On MntR, a bacterial transcriptional regulator, this binder covers a mostly helical surface where leucines and an isoleucine lie among lysines, glutamates and glutamines. The binder is a nanobody, with variable loops CDR1, CDR2 and CDR3. Every structure and binding change here is a computational prediction, not an observation.

Target: MLTSTLEDYLEAIIILTKKNKKARIKDIGQHLKVKNPSVVSAVSTLIENGYARQKRYSHVELTQKGRIAAEQIHQKHKTIAKFLKDILKIDEHTAKKDACKIEHIISPQTYKKILLALEETER

Starting binder: QVQLQESGGGLVQAGGSLRLSCAASRSTFRTLRSNWYRQPPGMQRELVATIFLYGTTLYADSVKGRFTISRDRARNTVYLQMNSLKPEDTGVYYCNALMIDLLSPDYYIYWGQGTQVTVSS

Numbering is sequential along each chain, not an antibody scheme. Mutations are always in the binder, and each round builds on the running best and is compared with it.

Q: Binder L58 in CDR2 rests on target R67 and I68, and L102 in CDR3 on target L116. Do L58I and L102R improve predicted affinity?

A: Yes, predicted affinity improves, and both carry forward. I58 adds target E71 to its contacts, perhaps through its different branching. R102 keeps L116, probably using its greasy stem, despite the like charge of target R123 nearby. Either mutation could be responsible.

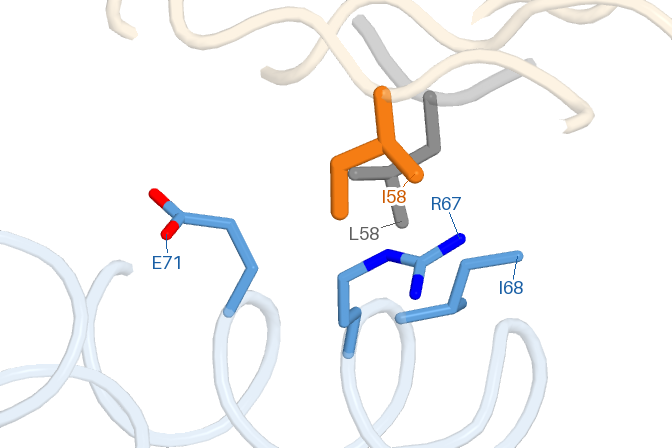
L58I beside target R67, I68 and E71, with the old side chain gray, the new one orange and target residues blue. Dashes in these pictures mark polar contacts in a single prediction; the discussion ignores those that don't recur across predictions.

Q: Binder F52 lies against target I68, E71, Q72 and Q75, and I100 against target K112, L115 and L116. Would F52H with I100Q be a predicted gain or loss?

A: A large predicted loss, with no reliable placement of the binder. Both mutations put polar groups against greasy surface, which may be the cost.

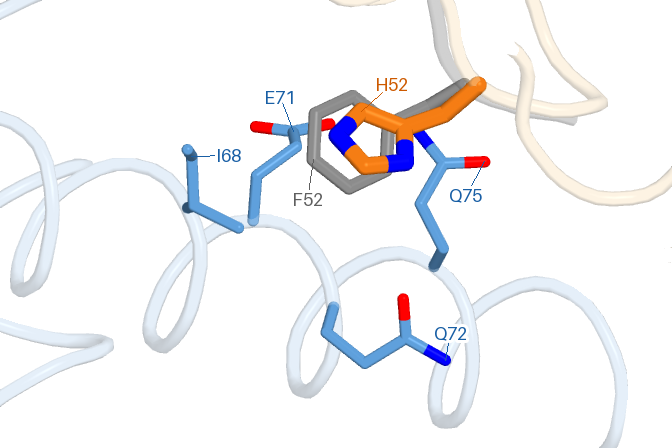
F52H overlaid on the running best's pose, with target I68, E71, Q72 and Q75.

Q: Binder R30 touches target E119, and T56 hydrogen-bonds to target E71. After R30H and T56N, is the binder expected to attach better?

A: No, it is expected to attach less well. Both positions keep their partners. Elsewhere, binder L53 gains a backbone hydrogen bond to target Q75 and binder Y107 loses one to target K112, leaving no clear explanation.

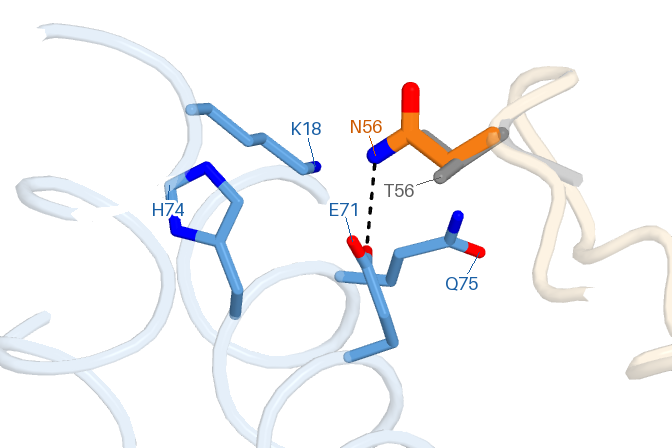
T56N with target K18, E71, H74 and Q75.

Q: Binder R30 meets target E119, R33 grazes target I68 and Q72, F52 covers target I68 through Q75, and T56 bonds to target E71. Is the R30Y, R33L, F52Y, T56Y variant modelled to bind more tightly or more loosely?

A: Far more loosely, and the model cannot settle on a pose. Extra bulk at 52 and 56 may crowd the target helix, though no mutation is isolated.

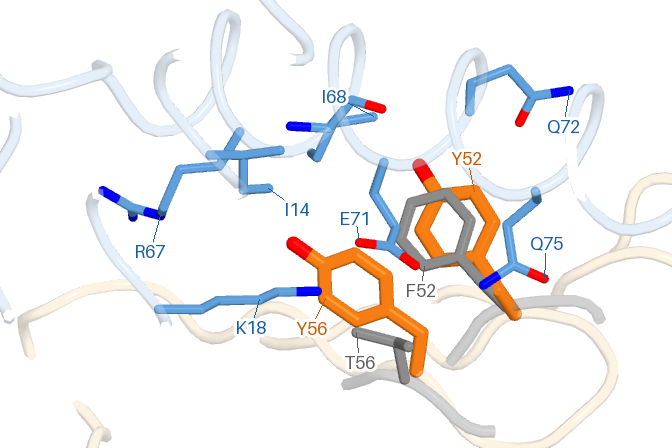
F52Y and T56Y overlaid on the running best's pose, near target I68, E71, Q72 and Q75.

Q: Binder F52 sits on the patch around target I68, and I100 by target L115 and L116. Do F52R and I100E improve computed affinity?

A: No, computed affinity drops sharply, and the pose is uncertain. Opposite charges are available in target E71 and K112, but probably cannot repay burying charged groups.

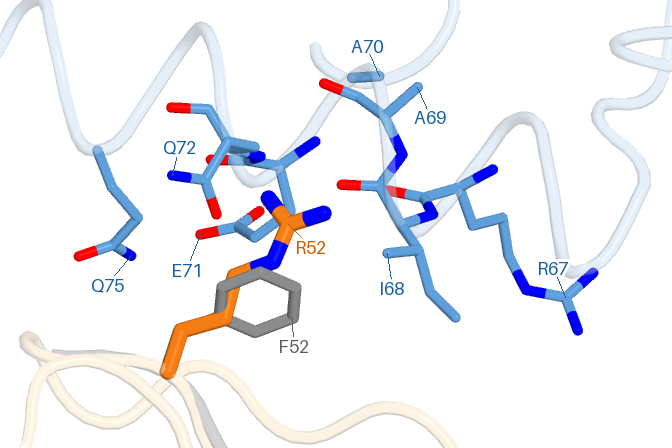
F52R overlaid on the running best's pose, near target I68, E71, Q72 and Q75.

Q: Binder F52 contacts target I68 and its neighbors, while Y107 hydrogen-bonds to the backbone of target P108 and K112. Would F52L with Y107Q be a predicted gain or loss?

A: A large predicted loss, without a trustworthy pose. Leucine is still greasy, so a flat ring may matter at 52, although losing the tyrosine could also contribute.

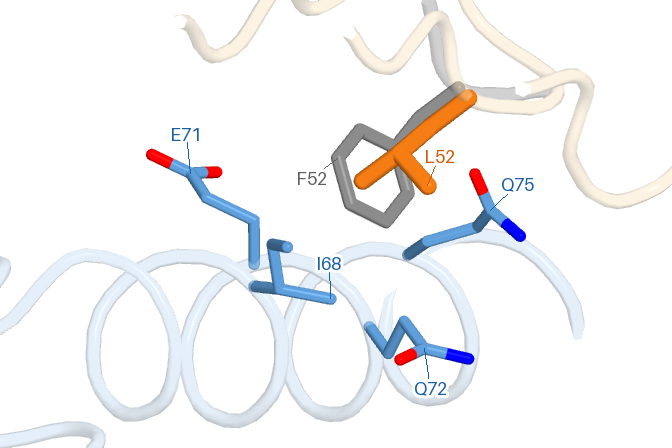
F52L with target I68, E71, Q72 and Q75.

Q: Next to binder F52 and its patch around target I68, L53 brushes target Q75, T79 and L115. After F52V and L53G, is attachment expected to be better?

A: No, it is expected to be much worse, and no dependable complex emerges. Valine covers less surface, and glycine may loosen CDR2.

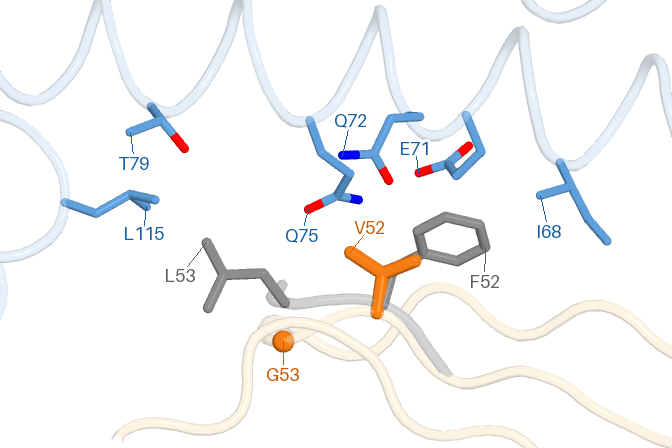
F52V and L53G overlaid on the running best's pose, near target I68, Q75, T79 and L115.

Q: Binder R30 touches target E119, L32 target L115, R102 target L116, and Y107 target P108 and K112. Is the R30G, L32M, R102K, Y107R variant predicted to bind more tightly or more loosely?

A: More loosely, the model says. M32 adds target Y111 and K102 forms a salt bridge with target E120. But G30 hardly reaches E119, R107 finds no stable partner, and binder D101 and S104 lose backbone bonds to K112. These losses may outweigh the gains.

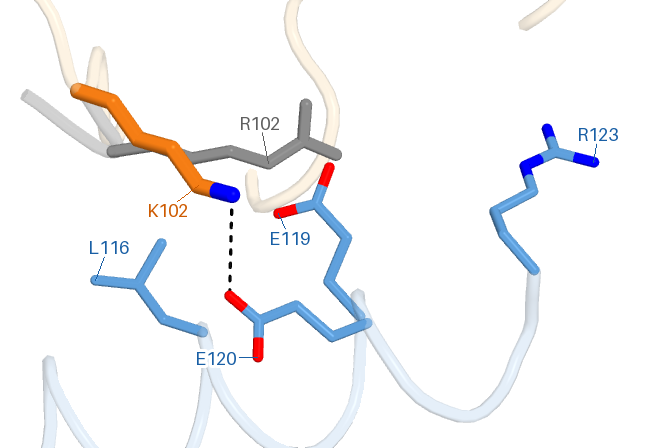
R102K with target L116, E119, E120 and R123.

Q: Binder R30 meets target E119, R33 skims target I68 and Q72, and D101 and Y107 both bond to target K112. Do R30K, R33Y, D101L and Y107R improve predicted affinity?

A: No, predicted affinity is about steady, and the running best stays. L101 keeps the bond, which uses its backbone, while K30 and R107 make only glancing contact. Y33 settles against Q72 and binder F29 against target K112, L115 and L116, perhaps offsetting contacts lost by binder L32 and Y54.

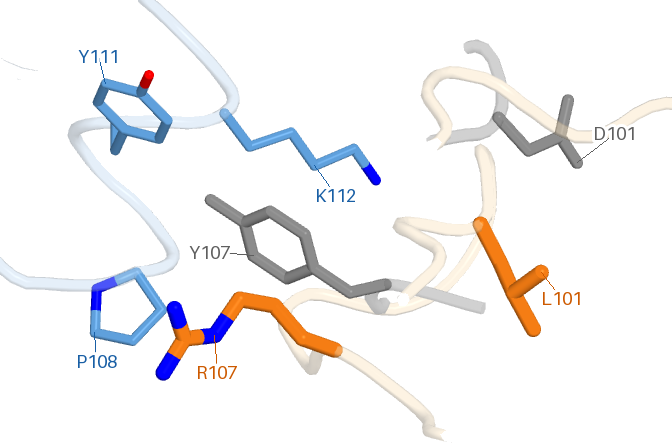
Y107R and D101L with target P108, Y111 and K112.

Q: Binder T50 just reaches target I68, which F52 covers along with target E71, Q72 and Q75. Would T50I with F52Y be a predicted gain or loss?

A: A predicted loss. I50 makes fuller contact with I68, but Y52 gives up I68 and Q72, and CDR3 trades backbone bonds to target K112 for a salt bridge. The added hydroxyl or the larger neighbor may displace the ring.

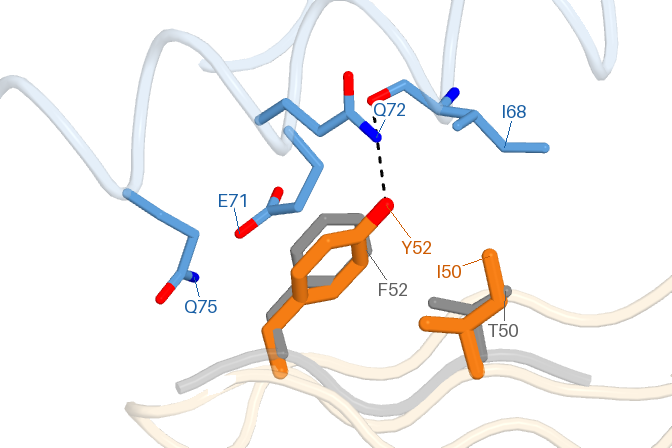
F52Y and T50I with target I68, E71, Q72 and Q75.

Q: Binder R33 and T50 lightly touch target I68, F52 lies against it, and R102 meets target L116. After R33L, T50G, F52W and R102W, is the binder expected to attach better?

A: No, the expected attachment is far weaker, with no credible pose. Tryptophan may be too large at 52, but the other mutations cloud that reading.

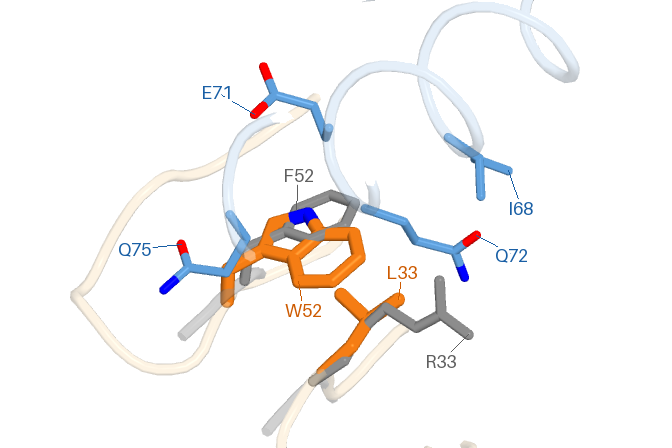
F52W and R33L with target I68, E71, Q72 and Q75.

Q: Binder R30 rests on target E119, and I100 on target K112, L115 and L116. Is the R30Y, I100L variant modelled to bind more tightly or more loosely?

A: More tightly in the model, so both join the running best. Each keeps its partners. Binder P105 now meets L116 and D106 forms a salt bridge with K112, while several backbone bonds to K112 disappear. Leucine's shape may reseat CDR3, though Y30 could share the credit.

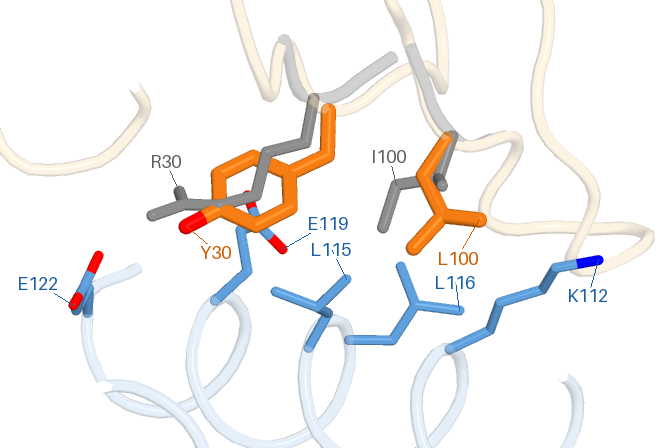
I100L and R30Y with target K112, L115, L116, E119 and E122.

Q: Binder Y30 touches target E119, I58 target R67, I68 and E71, and L100 target K112, L115 and L116, while D106 pairs with K112. Do Y30F, I58V, L100Y and D106E improve computed affinity?

A: No, computed affinity falls steeply. F30 keeps E119, but V58 loses E71, Y100 loses L115 and E106 loses the salt bridge. Even modest changes of length or shape seem to add up.

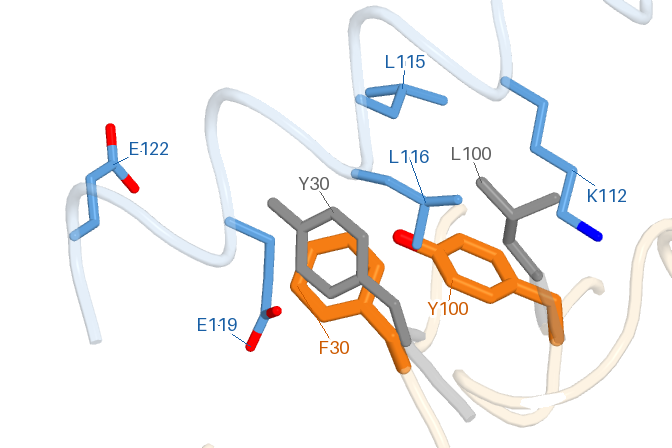
L100Y and Y30F with target K112, L115, L116, E119 and E122.

Q: Binder R33 now hydrogen-bonds to target Q72, and Y107 leans on target K112. Would R33L with Y107F be a predicted gain or loss?

A: A predicted loss. F107 adds target L115, but leucine cannot make the bond to Q72, a plausible cause. Binder Y54 also loses packing against target T79, and P105 against target L116.

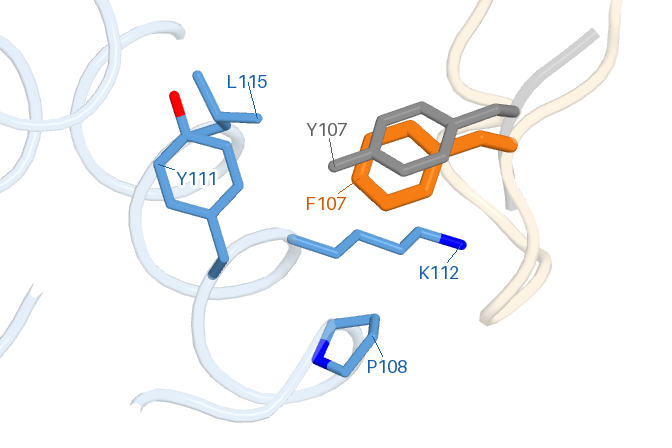
Y107F with target P108, Y111, K112 and L115.

Q: Binder T50 grazes target I68, Y54 hydrogen-bonds to target Q75 and T79, and R102 and D106 form salt bridges with target E119 and K112 respectively. After T50F, Y54F, R102W and D106Y, is attachment expected to be better?

A: No, it is expected to be much poorer, and the binder's position is unresolved. Removing both charges and the tyrosine hydroxyl probably costs more than the new rings supply.

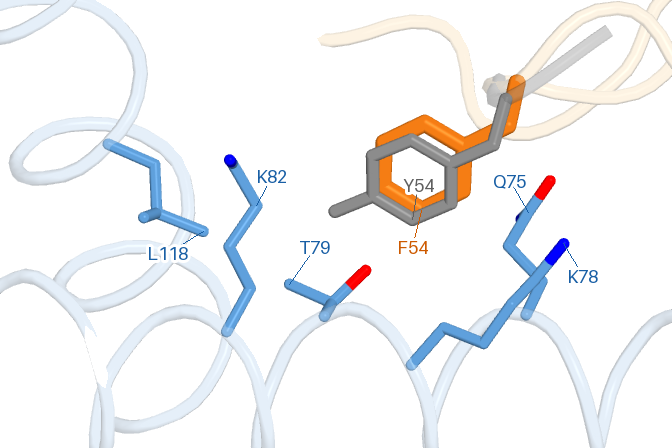
Y54F with target Q75, K78, T79, K82 and L118.

Q: Binder L32 and L100 share target L115, and L100 also covers target K112 and L116. Is the L32Y, L100G variant predicted to bind more tightly or more loosely?

A: Far more loosely, by prediction. Y32 keeps L115, but G100 only skims K112, and binder D106 loses its salt bridge. New contacts, including binder R102 with target E120, apparently cannot make up for the missing side chain.

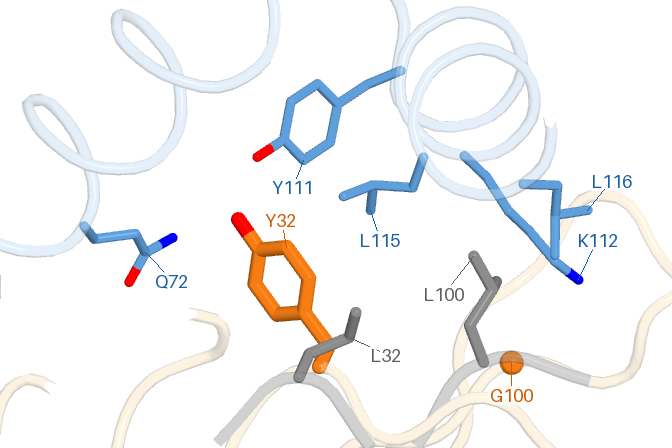
L100G and L32Y with target Q72, Y111, K112, L115 and L116.

Q: Binder L53 brushes target Q75, T79 and L115, while Y54 lies along target Q75, K78 and T79. Do L53F and Y54V improve predicted affinity?

A: No, predicted affinity drops heavily, and no convincing pose remains. Valine lacks tyrosine's reach and hydrogen-bonding group, and F53 may crowd the interface.

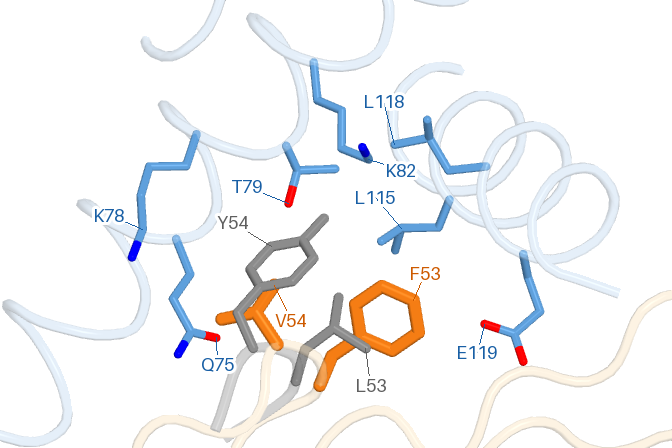
Y54V and L53F overlaid on the running best's pose, near target Q75, K78, T79 and L115.

Q: Binder L32 touches target L115, Y54 target Q75, K78 and T79, P105 target L116, and Y107 target K112. Would L32I, Y54W, P105V and Y107F together be a predicted gain or loss?

A: A predicted gain, and all are kept. W54 preserves the hydrogen bonds and extends to target K82 and L118. V105 adds target K112 and K113, F107 adds L115, I32 holds L115, and binder Y30 gains a hydrogen bond to target E122. Broader packing is the likely reason, though no single mutation can claim it.

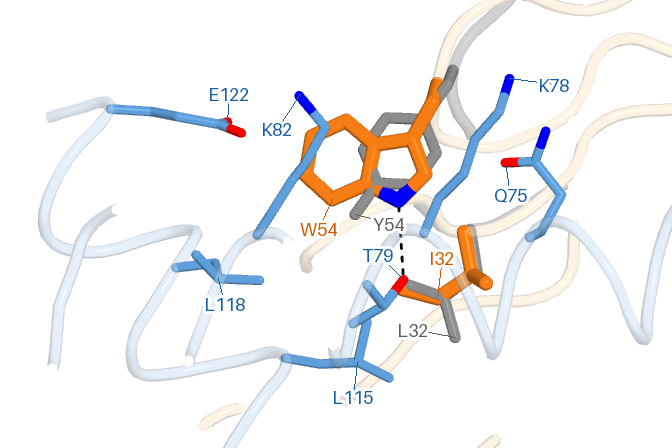
Y54W and L32I with target Q75, K78, T79, K82, L115, L118 and E122.

That design is the overall best, with a confidently modelled interface and far better predicted binding than the start. It carries R30Y, L32I, Y54W, L58I, I100L, L102R, P105V and Y107F.

Final binder: QVQLQESGGGLVQAGGSLRLSCAASRSTFYTIRSNWYRQPPGMQRELVATIFLWGTTIYADSVKGRFTISRDRARNTVYLQMNSLKPEDTGVYYCNALMLDRLSVDFYIYWGQGTQVTVSS

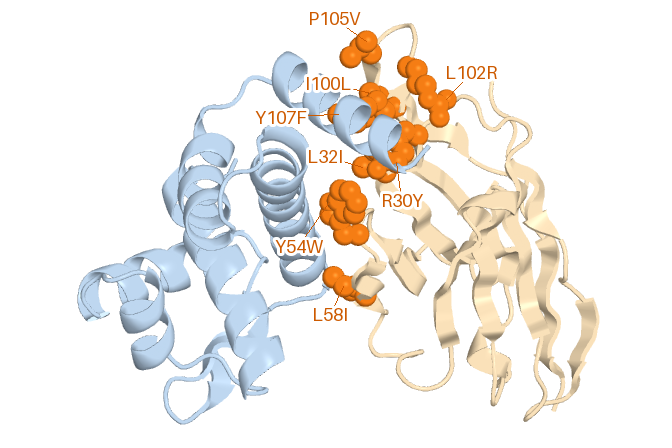
The final complex, with the target pale blue, the binder pale orange and side chains that differ from the start as orange spheres.

So what does MntR want from a binder? Mutations always came in groups, so each preference is an inference. Along the target helix from R67 to K82, the predictions favor phenylalanine at binder position 52, where every variant with a replacement fared worse. They also favor a large, hydrogen-bonding aromatic at 54 and isoleucine at 58, with R33 and T56 bonding to target Q72 and E71.

Around target K112, L115 and L116, they favor a medium aliphatic side chain at binder position 100, supported by greasy ones at 32, 105 and 107. Nearby, binder D106 and R102 pair with target K112 and E119, and Y30 bonds to target E122. The predictions argue against polar or charged replacements at 52 and 100, shrinking 52, 54 or 100, and trading polar contacts for greasy bulk.